A phenylalanine projecting from a helix marks the binding site on this target, a regulatory protein from Alphaproteobacteria. Hydrophobic residues follow it along the helix, acidic residues precede it, and a tyrosine and tryptophan pair extends the site. The binder is an antibody Fv.

Target: MRMLKAGAVALIAVLPFAAHAEPYLLMAEEHGCYWCEKWNEEIAPIYPKTVEGRTAPLRRYDLHSETPDVVFERRVQYTPTFILVEDGKELGRIEGYPGEDFFWGLLTVMFQRAGIPLEEAS

Starting antibody: VH: EVQLVQSGAEVKKPGASVKVSCKASGYTLTDHYMHWVRQAPGQGLEWIGGIIPRYGVAFYRRKFQGRVTMTADTSTSTVYMELSSLRSEDTAVYYCARSPKTKPLLDYWGQGTLVTVSS VL: DVQVTQSPSSLSASVGDRVTITCRSSESIHSKRAEDGLSWYLHKPGKAPQLLIYEGSTRASGVPDRFSGSGSGTDFTLTISSLQPEDFATYYCQQFDPSIYTFGQGTKVEIK

Predicted starting complex, target first:
């Protein structure tokens, strides 16, 4: 009667399947939109350089000529409208452009409510 | 319909603080933004700042930074502005004014609150 | 900061007159349609200010057709085509550029 020897245990690295696509900020825009112009003048040049912009890079679509592959919570009908998107789903939105300070404040709250952490700037 | 009803006139000494209230009715406070604008005697209108009532997030014109605080109480549909370290040049009528979330315009205004700062 | 200057500071007019008030920005406008950041308000003593025109030329709800707004660049105009008794008031323009609410000093419209 001999003791059973344990065989080699294969090390299986089970990768979590639920890898999420990076979130992004989707801007609905249209030609002749004054508040889109204001945003493009005041925010757009600096947005990619911010922690918000690195966390959720900007994408754009024309409200009237394009249909993005996104499940919206409701119809997008104002320009500009900013939609935080992850895995093809709307997590939140900012309708209109209320000026720089209000926009950054609203954006911060939208990330917080969506549970998307902002990486620390170094 | 939409109404913004402000608190009554105040007389203050230099160095004091004043807190003005603005009670909203006819709409849900958190569906819009609120602003404060003042008019000193013989002068035009001057924007002080605004607040996002849903989140209690406020922003002030640089001139007022450090002396003004705006708050919202959504349970009473009321927005407040407190101005501290009062000076004689702060004598003015103070208005609350509502803006839609989608456009930075002031569509409904309160009746105004006279604040007089004198020795 | 942008400064906004109205002209005239006051005027006298009769019922039925055409009244024109101008509003001038102290700085160049950054956007193509600067008028779309411009609003006009009416203010009577003891009453709340009232929005008349927004986005340069759009009448607010309930505002009569006699009120119209126009202009471009740094110069903007409010026109009252036929002055009525209830139109004697002070008028303010307001610009939202660069993302700051800036008011003119006002234009008082008086009888006679």
């Amino acid at each position: 009667m001999r003791m059973l020897k344990a065989g080699a245990v294969a090390l299986i690295a089970v990768l979590p399947f639920a890898a999420h696509a990076e979130p992004y900020l989707l801007m609905a825009e249209e030609h002749g939109c004054y508040w889109c112009e204001k945003w493009n003048e005041e925010i757009a040049p600096i947005y990619p350089k911010t922690v918000e912009g690195r966390t959720a890079p900007l994408r754009r679509y024309d409200l009237h000529s394009e249909t993005p592959d996104v499940v919206f919570e409701r119809r997008v009908q104002y320009t500009p409208t900013f939609i935080l998107v992850e895995d093809g789903k709307e997590l939140g939105r900012i309708e209109g452009y209320p000026g720089e300070d209000f926009f950054w404040g609203l954006l911060t709250v939208m990330f917080q409510r969506a549970g998307i952490p902002l990486e620390e700037a170094s | 319909e939409v109404q913004l009803v402000q608190s009554g006139a105040e007389v203050k000494k230099p160095g004091a603080s004043v807190k003005v209230s603005c009670k909203a009715s006819g709409y849900t406070l958190t569906d819009h933004y609120m602003h404060w604008v003042r008019q000193a005697p013989g002068q035009g209108l001057e924007w002080i700042g605004g607040i996002i009532p849903r989140y209690g997030v406020a922003f002030y014109r640089r001139k007022f930074q450090g002396r003004v605080t705006m708050t919202a109480d959504t349970s009473t549909s009321t927005v407040y502005m407190e101005l501290s370290s009062l000076r004689s040049e702060d004598t003015a009528v103070y208005y609350c004014a509502r803006s839609p979330k989608t456009k930075p315009l002031l569509d409904y205004w309160g009746q105004g609150t006279l604040v007089t700062v004198s020795s | 900061d942008v400064q906004v200057t109205q002209s005239p500071s006051s005027l006298s007019a009769s019922v039925g007159d055409r009244v024109t008030i101008t509003c001038r920005s102290s700085e160049s406008i950054h956007s193509k349609r600067a008028e779309d950041g411009l609003s006009w308000y009416l203010h009577k003593p003891g009453k709340a200010p009232q929005l008349l025109i927004y986005e340069g030329s759009t009448r607010a709800s309930g505002v009569p057709d006699r009120f119209s707004g126009s202009g471009s660049g740094t110069d903007f105009t409010l026109t009252i085509s036929s002055l009525q008794p209830e139109d004697f008031a002070t008028y303010y323009c307001q610009q939202f550029d660069p993302s700051i609410y800036t008011f003119g000093q006002g234009t008082k419209v008086e009888i006679k």

Every structure and binding outcome described here is computed rather than measured. Numbering runs sequentially along each chain. Each mutant is built on and compared with the template, the best design so far.

## Mutant 1: light-chain P98D

Light-chain Pro98, in CDR-L3, grazes target Lys38 and Glu42. The predicted reading of P98D is a large loss in affinity, and the template stays. No reliable pose emerges, though repulsion from target Glu42 or a loosened loop may contribute in this setting.

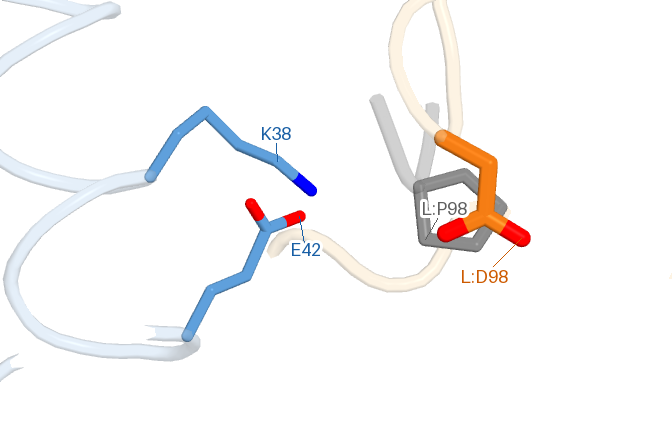
Light-chain P98D beside target Lys38 and Glu42, with the old side chain gray, the new one orange and target residues blue. The close-ups each come from a single predicted structure, whose polar contacts are dashed; only those that persist from model to model count as bonds in the text.

## Mutant 2: light-chain S99Q

Light-chain Ser99 hydrogen-bonds to target Glu42 and rests against Gly99. Owing to S99Q, the modelled complex weakens sharply, and the change is dropped. Its pose is uncertain, but glutamine may be too long to sit so near the target backbone.

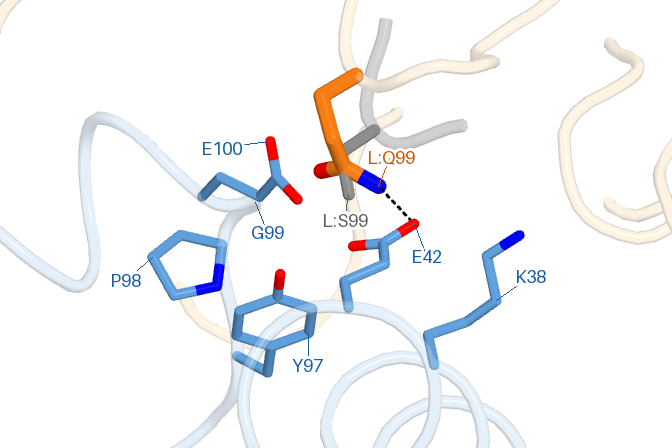
Light-chain S99Q with target Glu42, Gly99 and Glu100.

## Mutant 3: heavy-chain I52W

Heavy-chain Ile52, in CDR-H2, lies against the target's helical phenylalanine, Phe102, and nearby Leu106. I52W amounts to a major downgrade in predicted binding and is discarded. The antibody cannot be placed reliably, possibly because the indole crowds the helix.

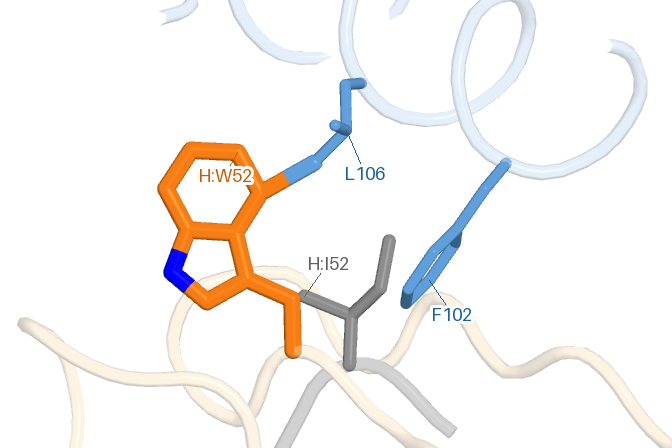
Heavy-chain I52W with target Phe102 and Leu106.

## Mutant 4: heavy-chain I52L, light-chain R33Y

Heavy-chain Ile52 contacts target Phe102 and Leu106, while light-chain Arg33, in CDR-L1, leans on target Tyr34. Together, I52L and R33Y are predicted to make the antibody bind far worse, so neither is kept. The pose is unresolved, and the loss cannot be assigned to either change.

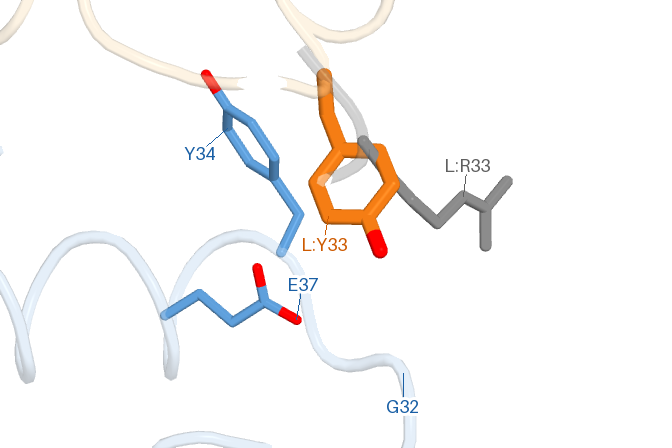
Light-chain R33Y with target Gly32, Tyr34 and Glu37.

## Mutant 5: heavy-chain I52N and P104F

This mutant replaces heavy-chain Ile52, beside target Phe102, and CDR-H3 Pro104, which meets target Trp35. Following I52N and P104F, the complex shows severely impaired binding in the prediction, and the template stands. There is no dependable pose. Lost hydrophobic contact or a reshaped CDR-H3 could be responsible.

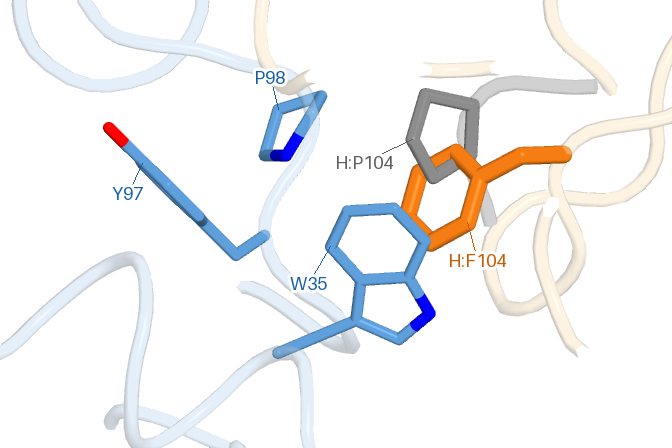
Heavy-chain P104F with target Trp35, Tyr97 and Pro98.

## Mutant 6: heavy-chain Y33V

Heavy-chain Tyr33, in CDR-H1, presses against target Pro98 and Phe102. Much weaker binding is computed for Y33V, which is set aside. No clear pose results, and valine probably falls short of the surface the ring covers.

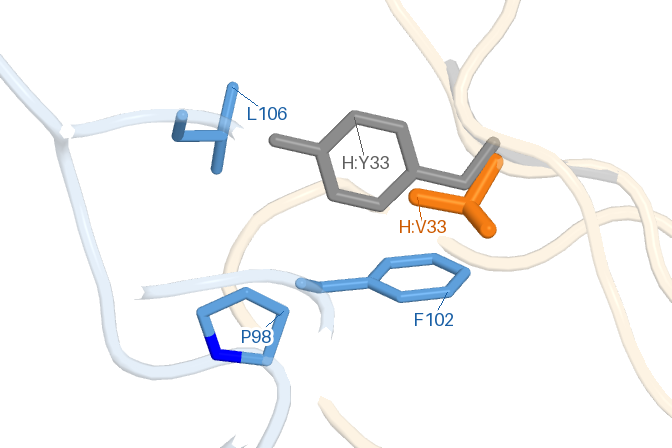
Heavy-chain Y33V laid onto the template's pose, with target Pro98, Phe102 and Leu106.

## Mutant 7: heavy-chain R54E

Heavy-chain Arg54, in CDR-H2, has no lasting contact with the target. R54E reads as a gain in predicted affinity and enters the template. Glutamate has no stable partner either, so contacts do not explain the gain. A longer-range charge effect is possible, since neighbouring heavy-chain Tyr55 touches target Arg113.

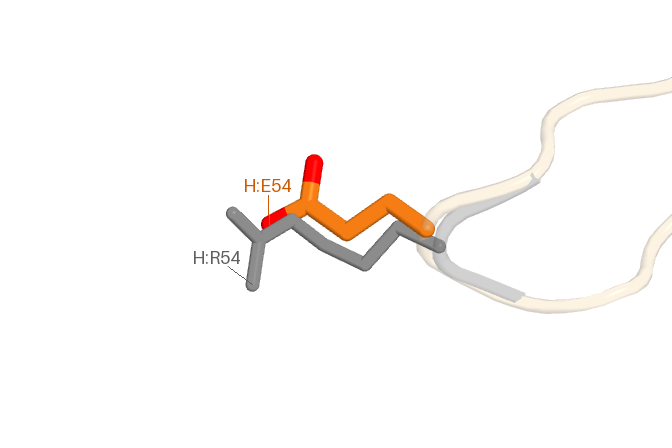
Heavy-chain R54E, with no target residue near enough to draw.

## Mutant 8: light-chain R33K and S99D

Light-chain Arg33 contacts target Tyr34, and in this template light-chain Ser99 hydrogen-bonds to target Glu42 and the Glu100 backbone. Owing to R33K and S99D, the predicted complex weakens, and both are dropped. Lysine only brushes Tyr34. Aspartate bonds to the backbone of target Glu100 and Asp101 but loses the Glu42 bond and lies near all these acids. Either poorer packing or repulsion could explain the loss.

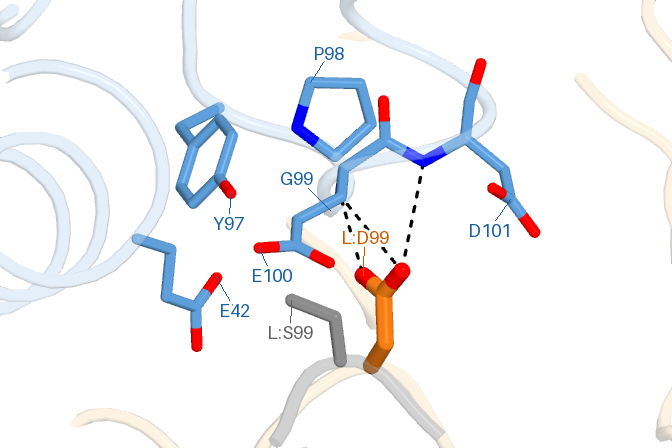
Light-chain S99D with target Glu42, Glu100 and Asp101.

## Mutant 9: heavy-chain Y33G and G50D

Heavy-chain Tyr33 covers target Pro98 and Phe102, and heavy-chain Gly50 just reaches Phe102. Y33G with G50D is a steep downgrade in expected binding, leaving the template unchanged. The pose is unreliable, but both removing a ring and adding a charge plausibly disfavor burial of Phe102.

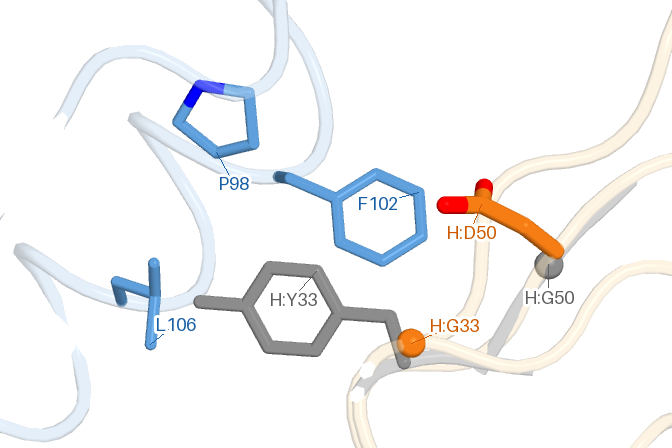
Heavy-chain Y33G and G50D laid onto the template's pose, with target Pro98, Phe102 and Leu106.

## Mutant 10: light-chain D36L

Light-chain Asp36, in CDR-L1, sits against target Tyr34. D36L is predicted to make the antibody bind better and is carried forward. Leucine keeps the contact and probably suits the aromatic ring better than a carboxylate does. Elsewhere, heavy-chain Thr102 gains a backbone-to-backbone hydrogen bond with target Tyr97, and heavy-chain Lys103 settles against target Trp35.

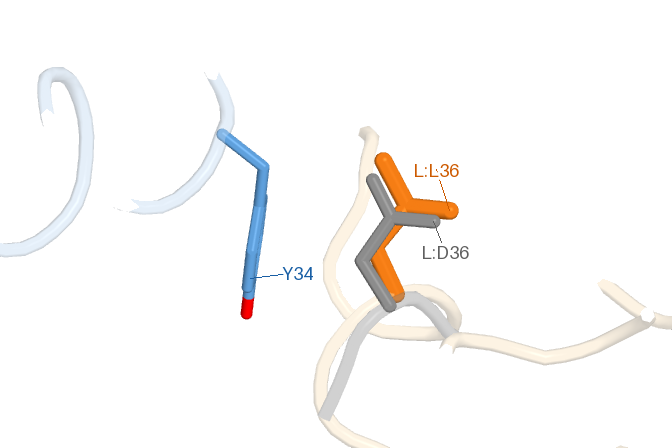
Light-chain D36L with target Tyr34.

## Mutant 11: light-chain H30D and P98D

Light-chain His30 skims target Glu41, and light-chain Pro98 now lightly contacts target Glu42 and Glu100. Following H30D and P98D, modelled binding is greatly impaired, and the pair is rejected. Both aspartates lie near target acids, Asp30 marginally by Glu41 and Asp98 by Glu100, suggesting repulsion. Heavy-chain Glu54 gains a backbone hydrogen bond to target Arg113, but the CDR-H3 contacts acquired with D36L disappear, as does a salt bridge from light-chain Arg33 to target Glu37.

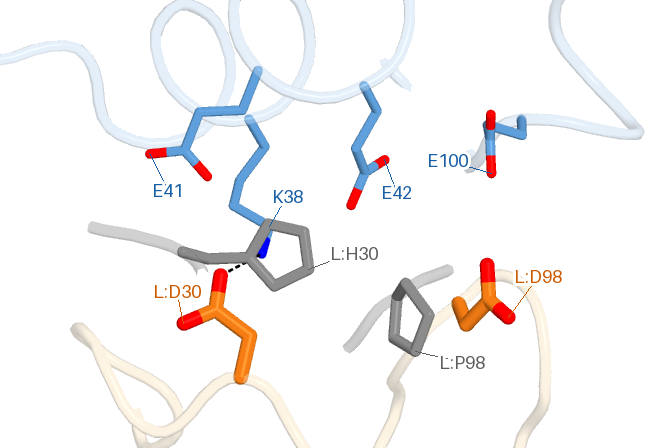
Light-chain H30D and P98D with target Lys38, Glu41, Glu42 and Glu100.

## Mutant 12: light-chain H30D

Here only light-chain His30, at the edge of target Glu41, changes. Weaker binding is computed for H30D, so histidine stays. Aspartate still scarcely reaches Glu41, yet their like charges may repel. The same CDR-H3 contacts vanish, along with that between heavy-chain Phe59 and target Gly105. The loss is smaller than in mutant 11, suggesting that P98D adds a cost there.

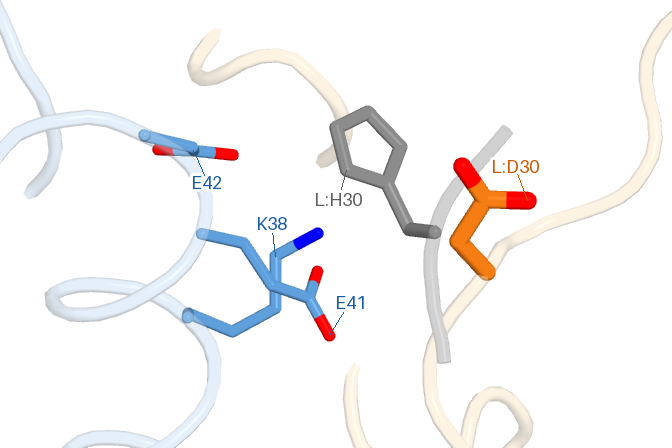
Light-chain H30D with target Lys38, Glu41 and Glu42.

## Mutant 13: heavy-chain F59T

Heavy-chain Phe59, in CDR-H2, spans target Asp101, Phe102 and Gly105. F59T reads as a loss in predicted affinity and is not retained. Threonine hydrogen-bonds to Asp101 and still touches Phe102, but cedes Gly105 to heavy-chain Val57, and the same CDR-H3 contacts are lost. The new bond apparently cannot replace the ring's broad surface.

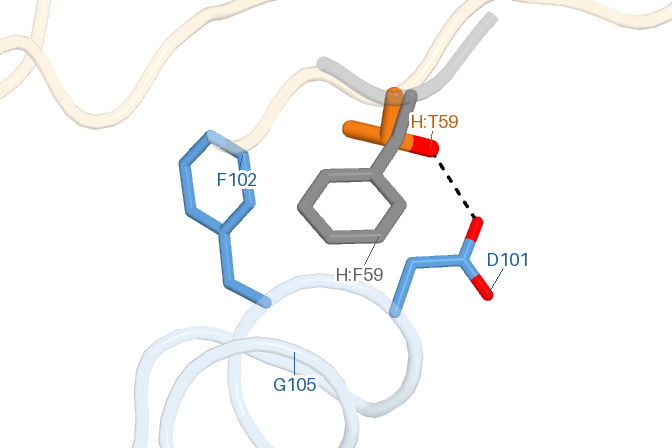
Heavy-chain F59T with target Asp101, Phe102 and Gly105.

## Mutant 14: light-chain R33H

In this template, light-chain Arg33 lies along target Tyr34, hydrogen-bonds to the Gly32 backbone and forms a salt bridge with Glu37. Owing to R33H, the computed complex weakens greatly, and arginine stays. Histidine retains only a glancing contact with Tyr34, probably lacking the reach and charge for the rest. Light-chain Ser31 moves against Tyr34, but the same CDR-H3 contacts go, and light-chain Ser99 no longer rests on target Glu100.

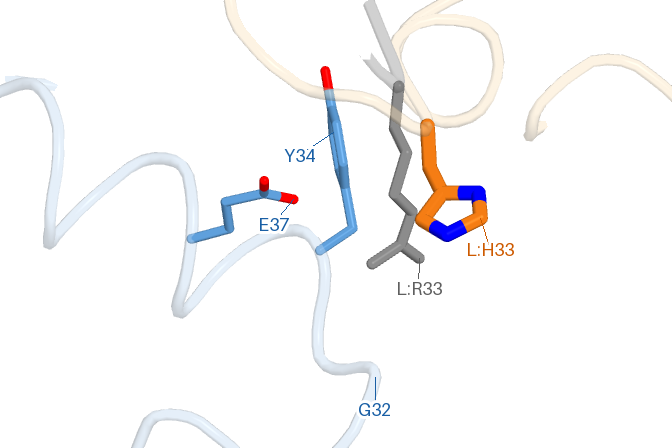
Light-chain R33H with target Gly32, Tyr34 and Glu37.

## Mutant 15: heavy-chain I52S, light-chain P98D

Heavy-chain Ile52 abuts target Phe102 and Leu106, while light-chain Pro98 grazes target Glu42 and Glu100. I52S with P98D amounts to a major upgrade in predicted binding, and both enter the template.

Serine hardly touches the helix, and light-chain Asp98 hydrogen-bonds to the backbone of target Glu100 despite the surrounding acids. Heavy-chain Tyr55 gains contact with target Met110 and a hydrogen bond to the Arg93 backbone, while the heavy-chain Glu54 backbone bonds to target Arg113. Heavy-chain His35, Phe59 and Thr102 lose their respective contacts with target Phe102, Gly105 and Tyr97.

The small serine may let the antibody reseat in a way that accommodates Asp98, which fares badly in the other mutants carrying it. I52S is never tested alone, however, so the gain belongs to the pair.

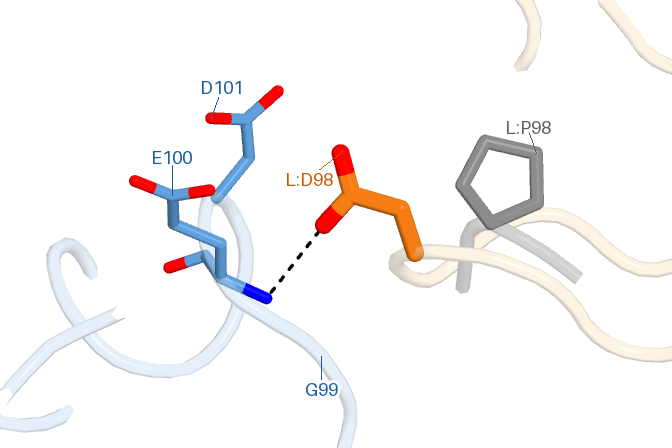
Light-chain P98D, with the old binder laid onto the new pose, beside target Gly99, Glu100 and Asp101.

## Mutant 16: light-chain F96Y

Light-chain Phe96, in CDR-L3, nestles against target Trp35 and Pro98. With F96Y the antibody is predicted to bind about the same, so the template keeps phenylalanine. Tyrosine holds the Trp35 contact and hydrogen-bonds to the backbone of target Pro98 and Gly99. Heavy-chain Ser52 closes on target Phe102, while light-chain Ser99 loses its bond to that residue's backbone, so gains and losses may cancel.

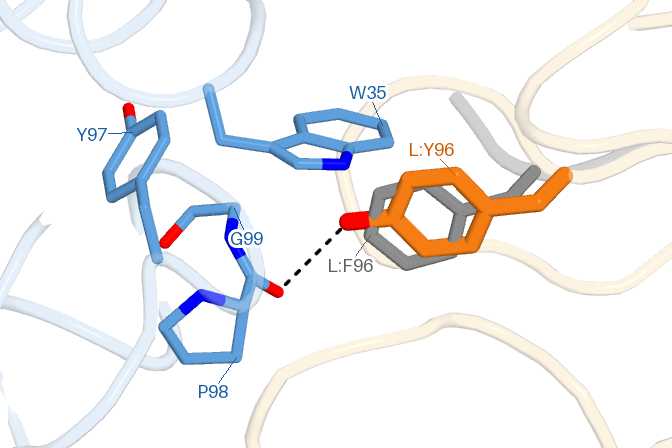
Light-chain F96Y with target Trp35, Tyr97, Pro98 and Gly99.

## The resulting design

The best design is mutant 15, carrying heavy-chain I52S and R54E with light-chain D36L and P98D. It is predicted to bind far better than the start, through a confidently modelled interface.

Sequence: VH: EVQLVQSGAEVKKPGASVKVSCKASGYTLTDHYMHWVRQAPGQGLEWIGGISPEYGVAFYRRKFQGRVTMTADTSTSTVYMELSSLRSEDTAVYYCARSPKTKPLLDYWGQGTLVTVSS VL: DVQVTQSPSSLSASVGDRVTITCRSSESIHSKRAELGLSWYLHKPGKAPQLLIYEGSTRASGVPDRFSGSGSGTDFTLTISSLQPEDFATYYCQQFDDSIYTFGQGTKVEIK

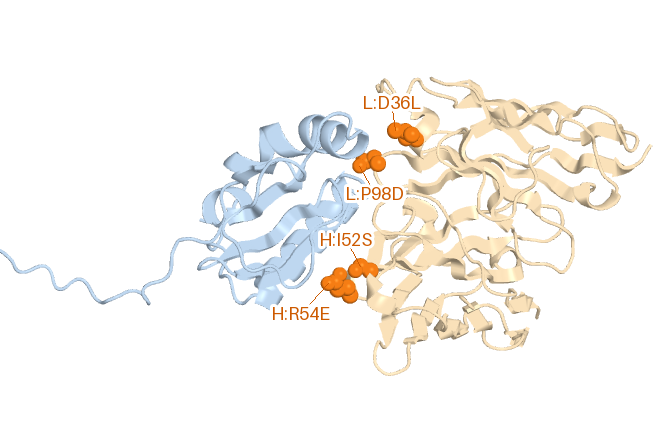
The whole final complex, with the target pale blue, the antibody pale orange and side chains that differ from the start as orange spheres.

The predictions favor aromatic and hydrophobic cover over the target helix: heavy-chain Tyr33, Val57 and Phe59 around target Phe102, and heavy-chain Tyr55 against target Leu106, Val109 and Met110. Target Tyr34 is best served by a long, positive arginine at light-chain 33 and a nonpolar leucine at light-chain 36. Target Trp35 takes heavy-chain Pro104 and either phenylalanine or tyrosine at light-chain 96. A small serine is preferred at light-chain 99, against the target backbone, and glutamate over arginine at heavy-chain 54.

The predictions disfavor shrinking the rings at heavy-chain 33 and 59, bulk at heavy-chain 52, and aspartate at light-chain 30. Acids facing the target's acidic patch are generally risky: light-chain Asp98 is favored only alongside heavy-chain Ser52, so those changes are best kept together.